A phenylalanine sat on a loop of our target, with a proline nearby and helices on either side. That patch, on pimeloyl-ACP methyl ester carboxylesterase from Pseudomonadota, was the site for an 82-residue helical minibinder.

Here is the target: MKAMMSYLDTGSGFPVLLGHSYLFDKSMWAPQIEALAKQFRVIAPDLWGHGDSPNLPASTTSLADLAADHLALMDALQIEEFAVVGLSVGGMWGAELAAAAPQRVKALMLFDTFIGDETCEARERYFGMLNAIETTGFIPPAMLDYIIGQFYSQHATPADVQRLSTYLSSLTAEQLRGSIVPLGKQIFGRPDRLSVLNTIRCPAHVATGELDRPRPPVEGRLMAEKLSCDFTQIPNAAHISSRENPVLVLRLIEDFLSRHL

And here is the starting binder: MSFREVVLESYLQLMEEYVTEKSAEEIATIMFKLLKILSDEMIEEYEKRLREKFKDKPEELREKQKEIMKKAYEKLEEWRRQ

Co-folded model of the target and the binder:
């Protein structure tokens, strides 16, 4: 029997599917969920191997497969039409889903994400880190510190930084080898998928934290150009813009979804 | 800290921890797996930093570290010939 991702289903109205970042869980969206649930039906899954979800299925080997997994979730919930709001990896499979199911995805927001490929140098270094984690069964301390610094800027609260540090330190070898490493390979080994944006027919909006290190704003601007949509640079936020500038991120989501849904 | 620096520092920390906890053969197998996906330039830099980190350590640990790296390089060379 096929496993299903754990998810939050709250509120009523037009369905909105929220995709969180690699190495987070659905609580990444906590600052936005309560307000959004007043106007929308919010579906917030935990990605495979994250939060309360089971490990990555053997059949899920690409971002397109991740998109299909999320579509299967929406089918199980009997949700035909919905909006997608994705951050980082949530934006990567979110864009794939919008392209693959244009009759189903009625609006698309892409936060702190990029669906072009990595440079050869970046890919080599990312795979070096993933290889170390896979080989040892834990995240080496220098890598843990590096990961935190890639996700958050000086604008992150100490509580959010500590929560991420505690979470990453708690990951077991089984979780790391079974899900985190394979997903990392899918993310950092992704092919250049920018042409997919040309096939997306629904309204879209791209936004990136001004201090985002792994996904700098220039990448988001390129995607917005290809989507022929607006781009927002989010002040005082790095990669996890929903946590570092929660008020503006909420406003962007509410305004966009109200305009188009 | 750059991507390159994080990888190099992490591999140094692993060697330093493992040299007192694991056999030379176990560590050589681990080091082979860690090094085989690195460029030759990064491997050379790692070895340079490893020599510096072990320079002032007890002779037993220095000899063990050298044995580990010799074995790891033998595995790497064999793998590259395939």
């Amino acid at each position: 029997m096929k496993a299903m991702m754990s998810y939050l289903d709250t509120g009523s109205g037009f369905p909105v599917l929220l995709g969180h970042s690699y190495l987070f869980d659905k609580s990444m969206w906590a600052p936005q969920i309560e307000a959004l649930a007043k106007q929308f039906r919010v579906i917030a899954p935990d990605l495979w191997g994250h939060g309360d979800s089971p490990n990555l299925p053997a059949s899920t080997t690409s971002l397109a497969d991740l998109a299909a997994d999320h579509l299967a979730l929406m089918d199980a919930l009997q949700i035909e039409e919905f909006a997608v709001v994705g951050l980082s990896v949530g934006g990567m499979w979110g864009a794939e889903l919008a392209a693959a199911a244009p009759q189903r995805v009625k609006a698309l927001m892409l936060f702190d994400t990029f669906i072009g490929d990595e440079t050869c140098e970046a890919r080599e270094r990312y795979f070096g880190m993933l290889n170390a984690i896979e080989t040892t069964g834990f995240i080496p301390p220098a890598m843990l510190d590096y990961i935190i610094g890639q996700f958050y800027s000086q604008h992150a609260t100490p509580a959010d930084v500590q929560r991420l540090s505690t979470y990453l330190s708690s990951l077991t070898a089984e979780q790391l080898r079974g899900s985190i490493v394979p997903l990392g390979k899918q993310i950092f080994g992704r092919p250049d998928r920018l042409s997919v944006l040309n096939t997306i027919r629904c309204p879209a909006h791209v936004a990136t934290g001004e201090l985002d290190r792994p996904r700098p704003p220039v990448e988001g601007r390129l995607m917005a150009e290809k989507l022929s949509c607006d781009f927002t640079q989010i002040p005082n936020a790095a990669h996890i813009s929903s946590r570092e500038n929660p008020v503006l991120v909420l406003r962007l989501i509410e305004d966009f979804l109200s305009r188009h849904l | 800290m750059s991507f390159r620096e994080v990888v190099l520092e992490s591999y140094l920390q692993l060697m330093e921890e493992y040299v007192t906890e694991k056999s030379a053969e176990e560590i050589a197998t681990i080091m082979f797996k860690l090094l085989k996906i690195l460029s030759d330039e990064m491997i050379e830099e790692y070895e340079k930093r490893l020599r510096e980190k072990f320079k002032d350590k007890p002779e037993e640990l220095r000899e063990k570290q050298k044995e580990i790296m010799k074995k790891a390089y033998e595995k790497l060379e064999e793998w590259r010939r395939q």

Every structure and every effect on binding that follows came from computation, with no experiment behind it. At the start, the binder's helix 1 lay across that phenylalanine, F138, and the target's P140, M143 and Y146, while helix 2 met the target between G128 and T135. Each variant was built on, and compared with, the best design so far, which I'll call the reference.

## I37K

The I37K variant's affinity for the target was estimated to be higher than that of the reference. On helix 2, isoleucine had rested against the target's G128 and N131, and lysine kept only N131, so contacts alone didn't explain the gain. Perhaps a polar, positive side chain suited this spot better. K37 was carried forward.

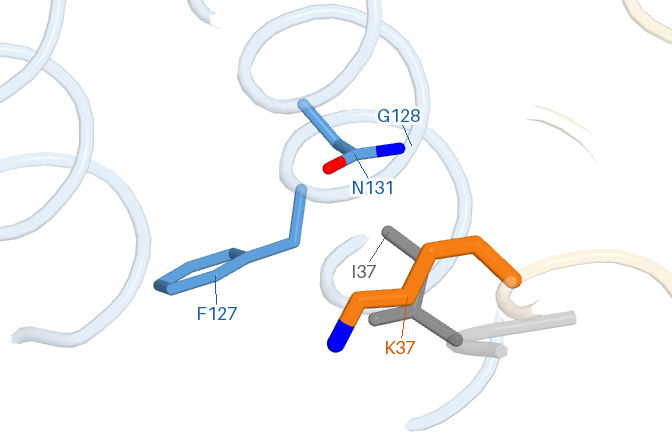
I37K beside target F127, G128 and N131, with the old side chain gray, the new one orange and target residues blue. These views use one predicted model apiece and draw its polar contacts as dashes; the text follows the consensus of the predictions, so the two can differ.

## Y18W

The Y18W variant, modelled in complex with the target, was seemingly a much weaker binder. The helix 1 tyrosine had only grazed the target's T136 and F138, yet with tryptophan no reliable complex emerged. The larger ring or the missing hydroxyl may have been responsible.

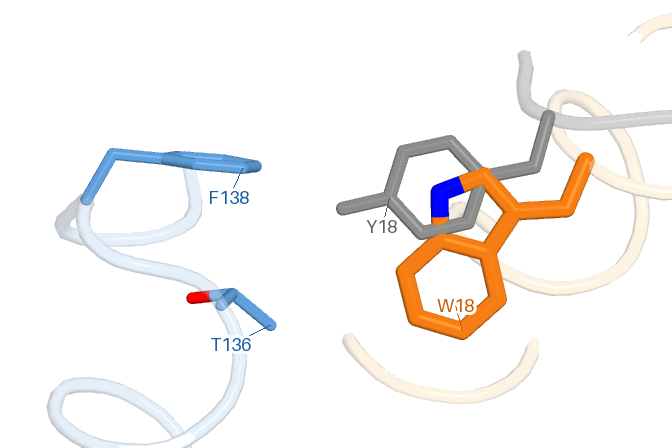
Y18W with target T136 and F138.

## L34H

In terms of predicted binding, L34H was a large step backward from the reference. Leucine, on helix 2, had nestled against the target's A132 and T135, whereas the histidine variant couldn't be placed with confidence. A polar ring was presumably a poor match for those small, methyl-bearing side chains.

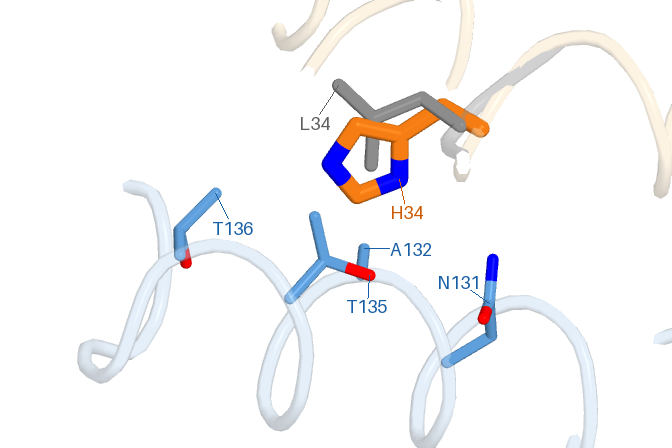
L34H, overlaid on the reference pose, with target N131, A132, T135 and T136.

## Y11W

Per the model, Y11W probably impaired recognition of the target severely. This helix 1 tyrosine had just brushed the target's G128, A132 and M143, and the variant had no dependable binding mode. Such light contacts explained little, though tryptophan may have been the wrong shape for the space.

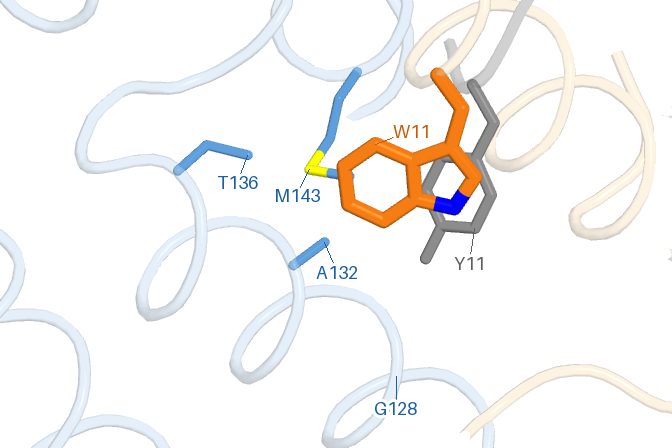
Y11W with target G128, A132, T136 and M143.

## E9L+Q13M

Following E9L+Q13M, the complex showed greatly impaired binding in the prediction. On helix 1, E9 had leaned on the target's A142, and Q13 had skimmed P141 and A142. With both made hydrophobic, the binder's placement became uncertain. This edge may prefer polar residues, but we can't tell which mutation mattered.

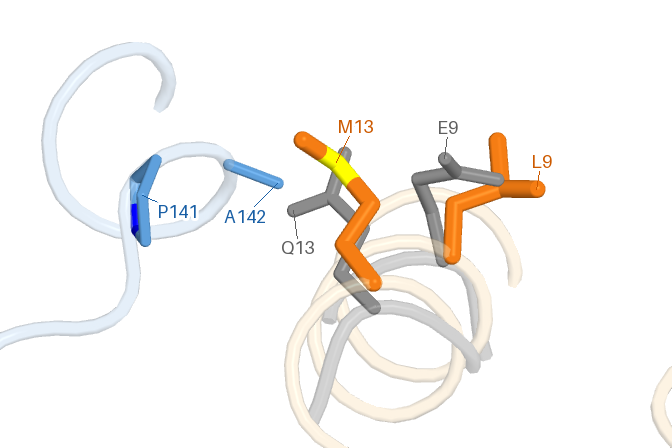
E9L+Q13M, overlaid on the reference pose, with target P141 and A142.

## F3Q+K33H

The F3Q+K33H variant's affinity was estimated to be lower than the reference's. At position 3 on helix 1, glutamine kept the target's R125 and Y146 but traded M129 for Y126. On helix 2, histidine preserved a backbone hydrogen bond to the target's N131 but lost T135.

Meanwhile, the binder's V6 picked up target M129, and the binder's R4 came up against target R125, positive beside positive. Lost packing or repulsion could have contributed, and neither mutation was tested alone.

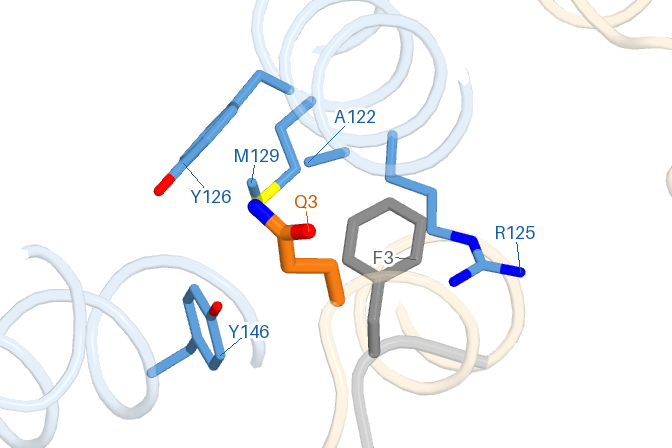
F3Q with target R125, Y126, M129 and Y146.

## Y11V

Modelled with the target, Y11V appeared to be a far weaker binder. Tyrosine's glancing contacts with the target's G128, A132 and M143 gave way to an uncertain pose. Notice that both a larger and a smaller residue had now fared badly here. My inference is that tyrosine's particular shape supported the interface or the binder's own fold.

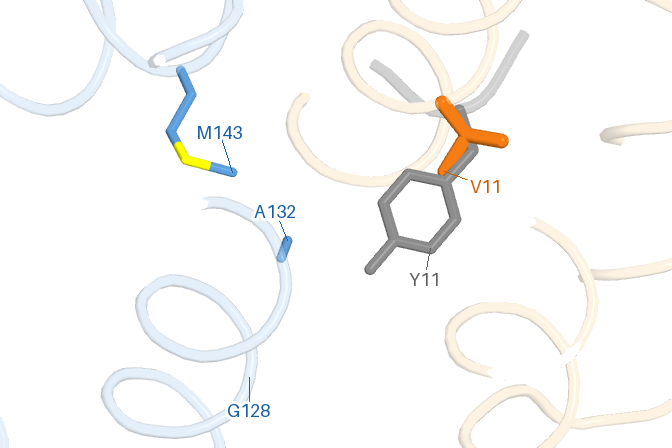
Y11V with target G128, A132 and M143.

## V6Y

For computed binding, V6Y was a major setback. Valine, on helix 1, had fitted against the target's A142, M143 and Y146, and with tyrosine there was no convincing arrangement of the two proteins. An aromatic ring was likely too bulky for that space.

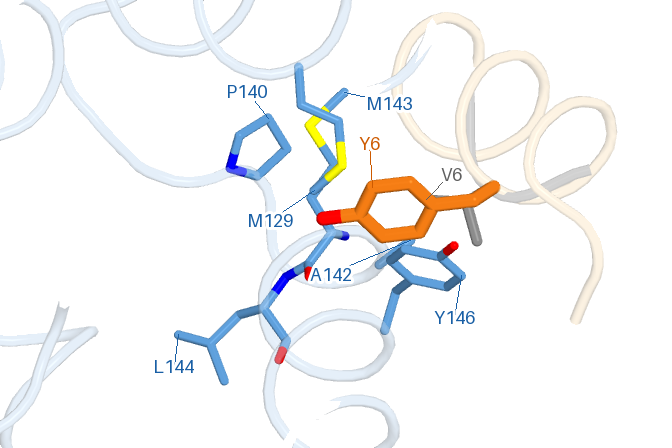
V6Y, overlaid on the reference pose, with target M129, A142, M143 and Y146.

## F3N+V6A

According to the model, F3N+V6A probably left recognition of the target intact. Asparagine retained phenylalanine's target partners, R125, M129 and Y146. Alanine kept Y146 and exchanged A142 and M143 for M129. The binder's M1 also reached target Y146, while its R4 again pressed against the like-charged R125 of the target. This end of helix 1 apparently adjusted to smaller residues, but the reference stayed as it was.

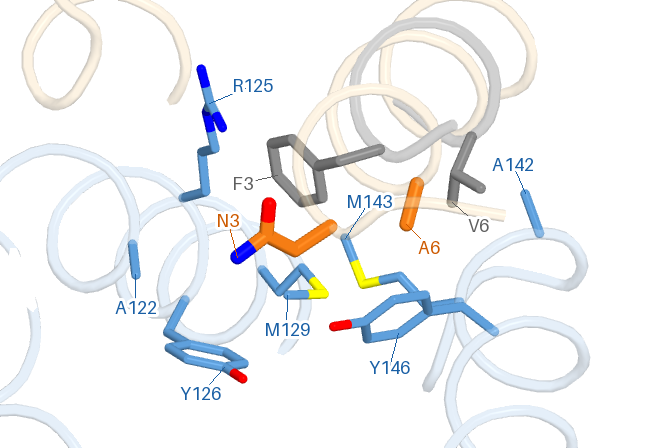
F3N+V6A with target R125, M129, A142, M143 and Y146.

## E17R

After E17R, the modelled complex showed greatly improved binding. Glutamate, on helix 1, had made no lasting contact, whereas arginine lay against the target's F138. Arginine's flat, positive end suits an aromatic ring, so a cation–π interaction is a plausible reading.

The neighbours may have helped too. The binder's Q13 settled onto target P141 and A142, and its Y18 formed a hydrogen bond to the backbone of target T136. R17 joined K37 in the reference.

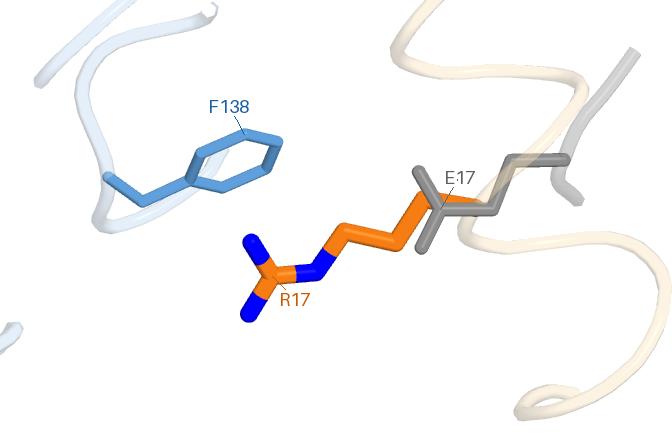
E17R with target F138.

## L14I+K37R

The estimated affinity of L14I+K37R exceeded that of the reference. On helix 1, isoleucine kept leucine's contacts with the target's T136, F138 and P140. On helix 2, arginine held on to target N131, added G128 and formed a salt bridge with E124, while the binder's I30 gained target T135. The salt bridge is a tempting explanation, but the mutations came together, so neither can claim the credit. Both were kept.

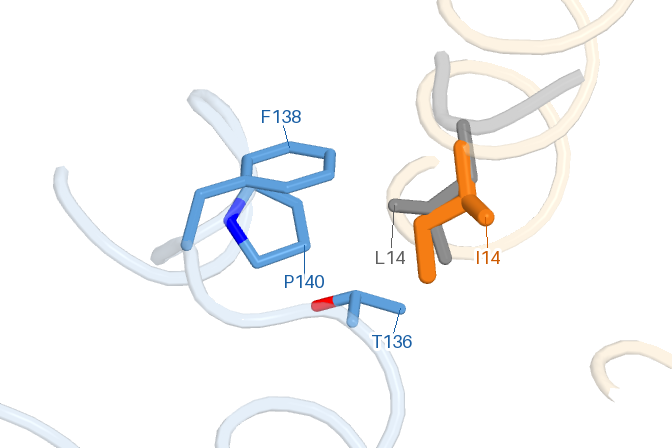
L14I with target T136, F138 and P140.

## K53R

The K53R variant, modelled in the complex, was seemingly no different as a binder. Neither lysine nor arginine engaged the target from this helix 3 position, and the mutation wasn't retained.

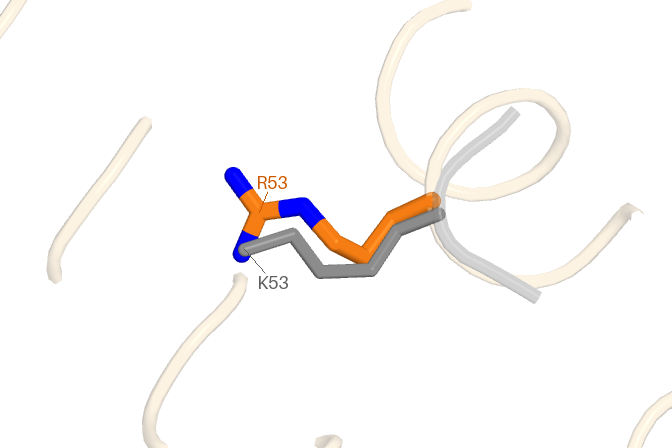
K53R, with no target residue near enough to draw.

## K71L

In terms of expected binding, K71L was neither a gain nor a loss. It removed a charge on helix 4, but neither side chain had a stable target contact, which probably explains the indifference. The reference kept its lysine.

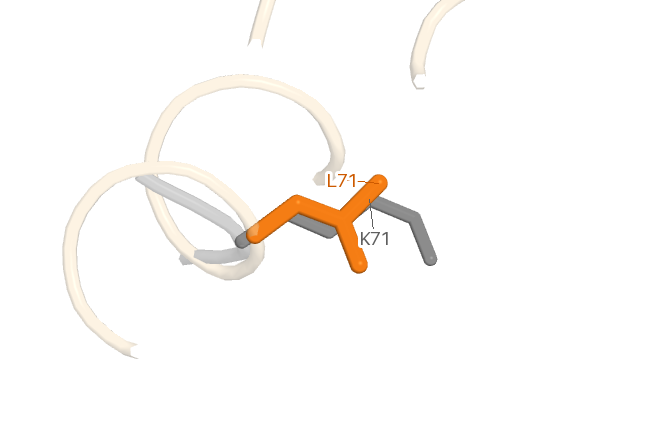
K71L, with no target residue within drawing range.

## V6W+S10I

Per the model, V6W+S10I probably weakened recognition sharply. On helix 1, V6 by now touched only the target's Y146. Tryptophan added M129, A142 and M143, with a hydrogen bond to the A142 backbone. Isoleucine at position 10 met target P140 and M143, but gave up serine's hydrogen bond to the M143 backbone.

Elsewhere, the binder's F3 lost target M129 and Y146, and its I30 lost target T135. The combined bulk may have gained local contacts at the expense of the wider fit. The pair was dropped.

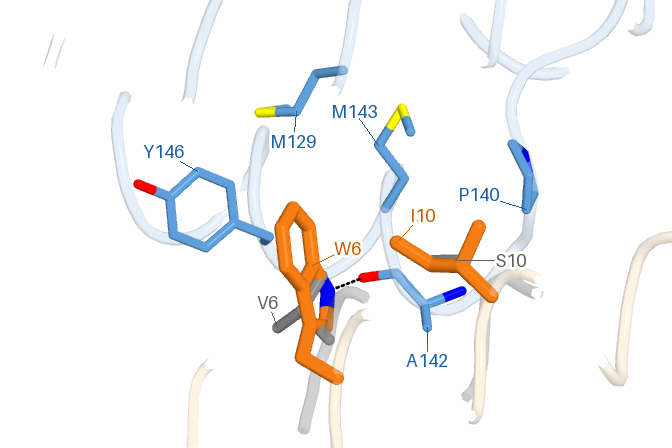
V6W+S10I with target M129, P140, A142, M143 and Y146.

## What this target wants

The best design carried L14I+E17R+I37R and was predicted to bind far better than the start.

Here is its sequence: MSFREVVLESYLQIMERYVTEKSAEEIATIMFKLLKRLSDEMIEEYEKRLREKFKDKPEELREKQKEIMKKAYEKLEEWRRQ

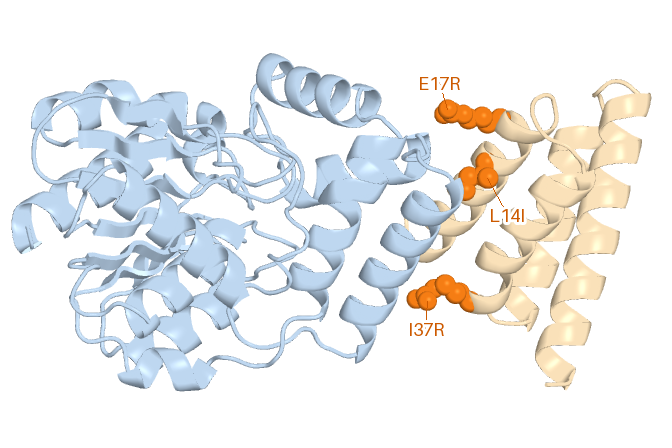
The final complex, with the target pale blue, the binder pale orange and side chains that differ from the start as orange spheres.

So what should you take away? Around the target's F138, the predictions favored a binder with arginine at 17, a branched hydrophobic residue at 14 and a hydrogen-bonding tyrosine at 18. On helix 2, they favored leucine at 34 against target A132 and T135, and a long, positive side chain at 37, where arginine reached target E124.

Along the rest of helix 1, they favored tyrosine at 11 and a small residue at 6. On the weaker evidence of paired mutations, they also favored keeping E9, S10 and Q13 polar, while position 3 could do without its ring. They disfavored aromatic bulk at 6, tryptophan at 11 or 18, valine at 11 and histidine at 34, and they gave good reason to be careful even with residues that hardly seemed to touch the target.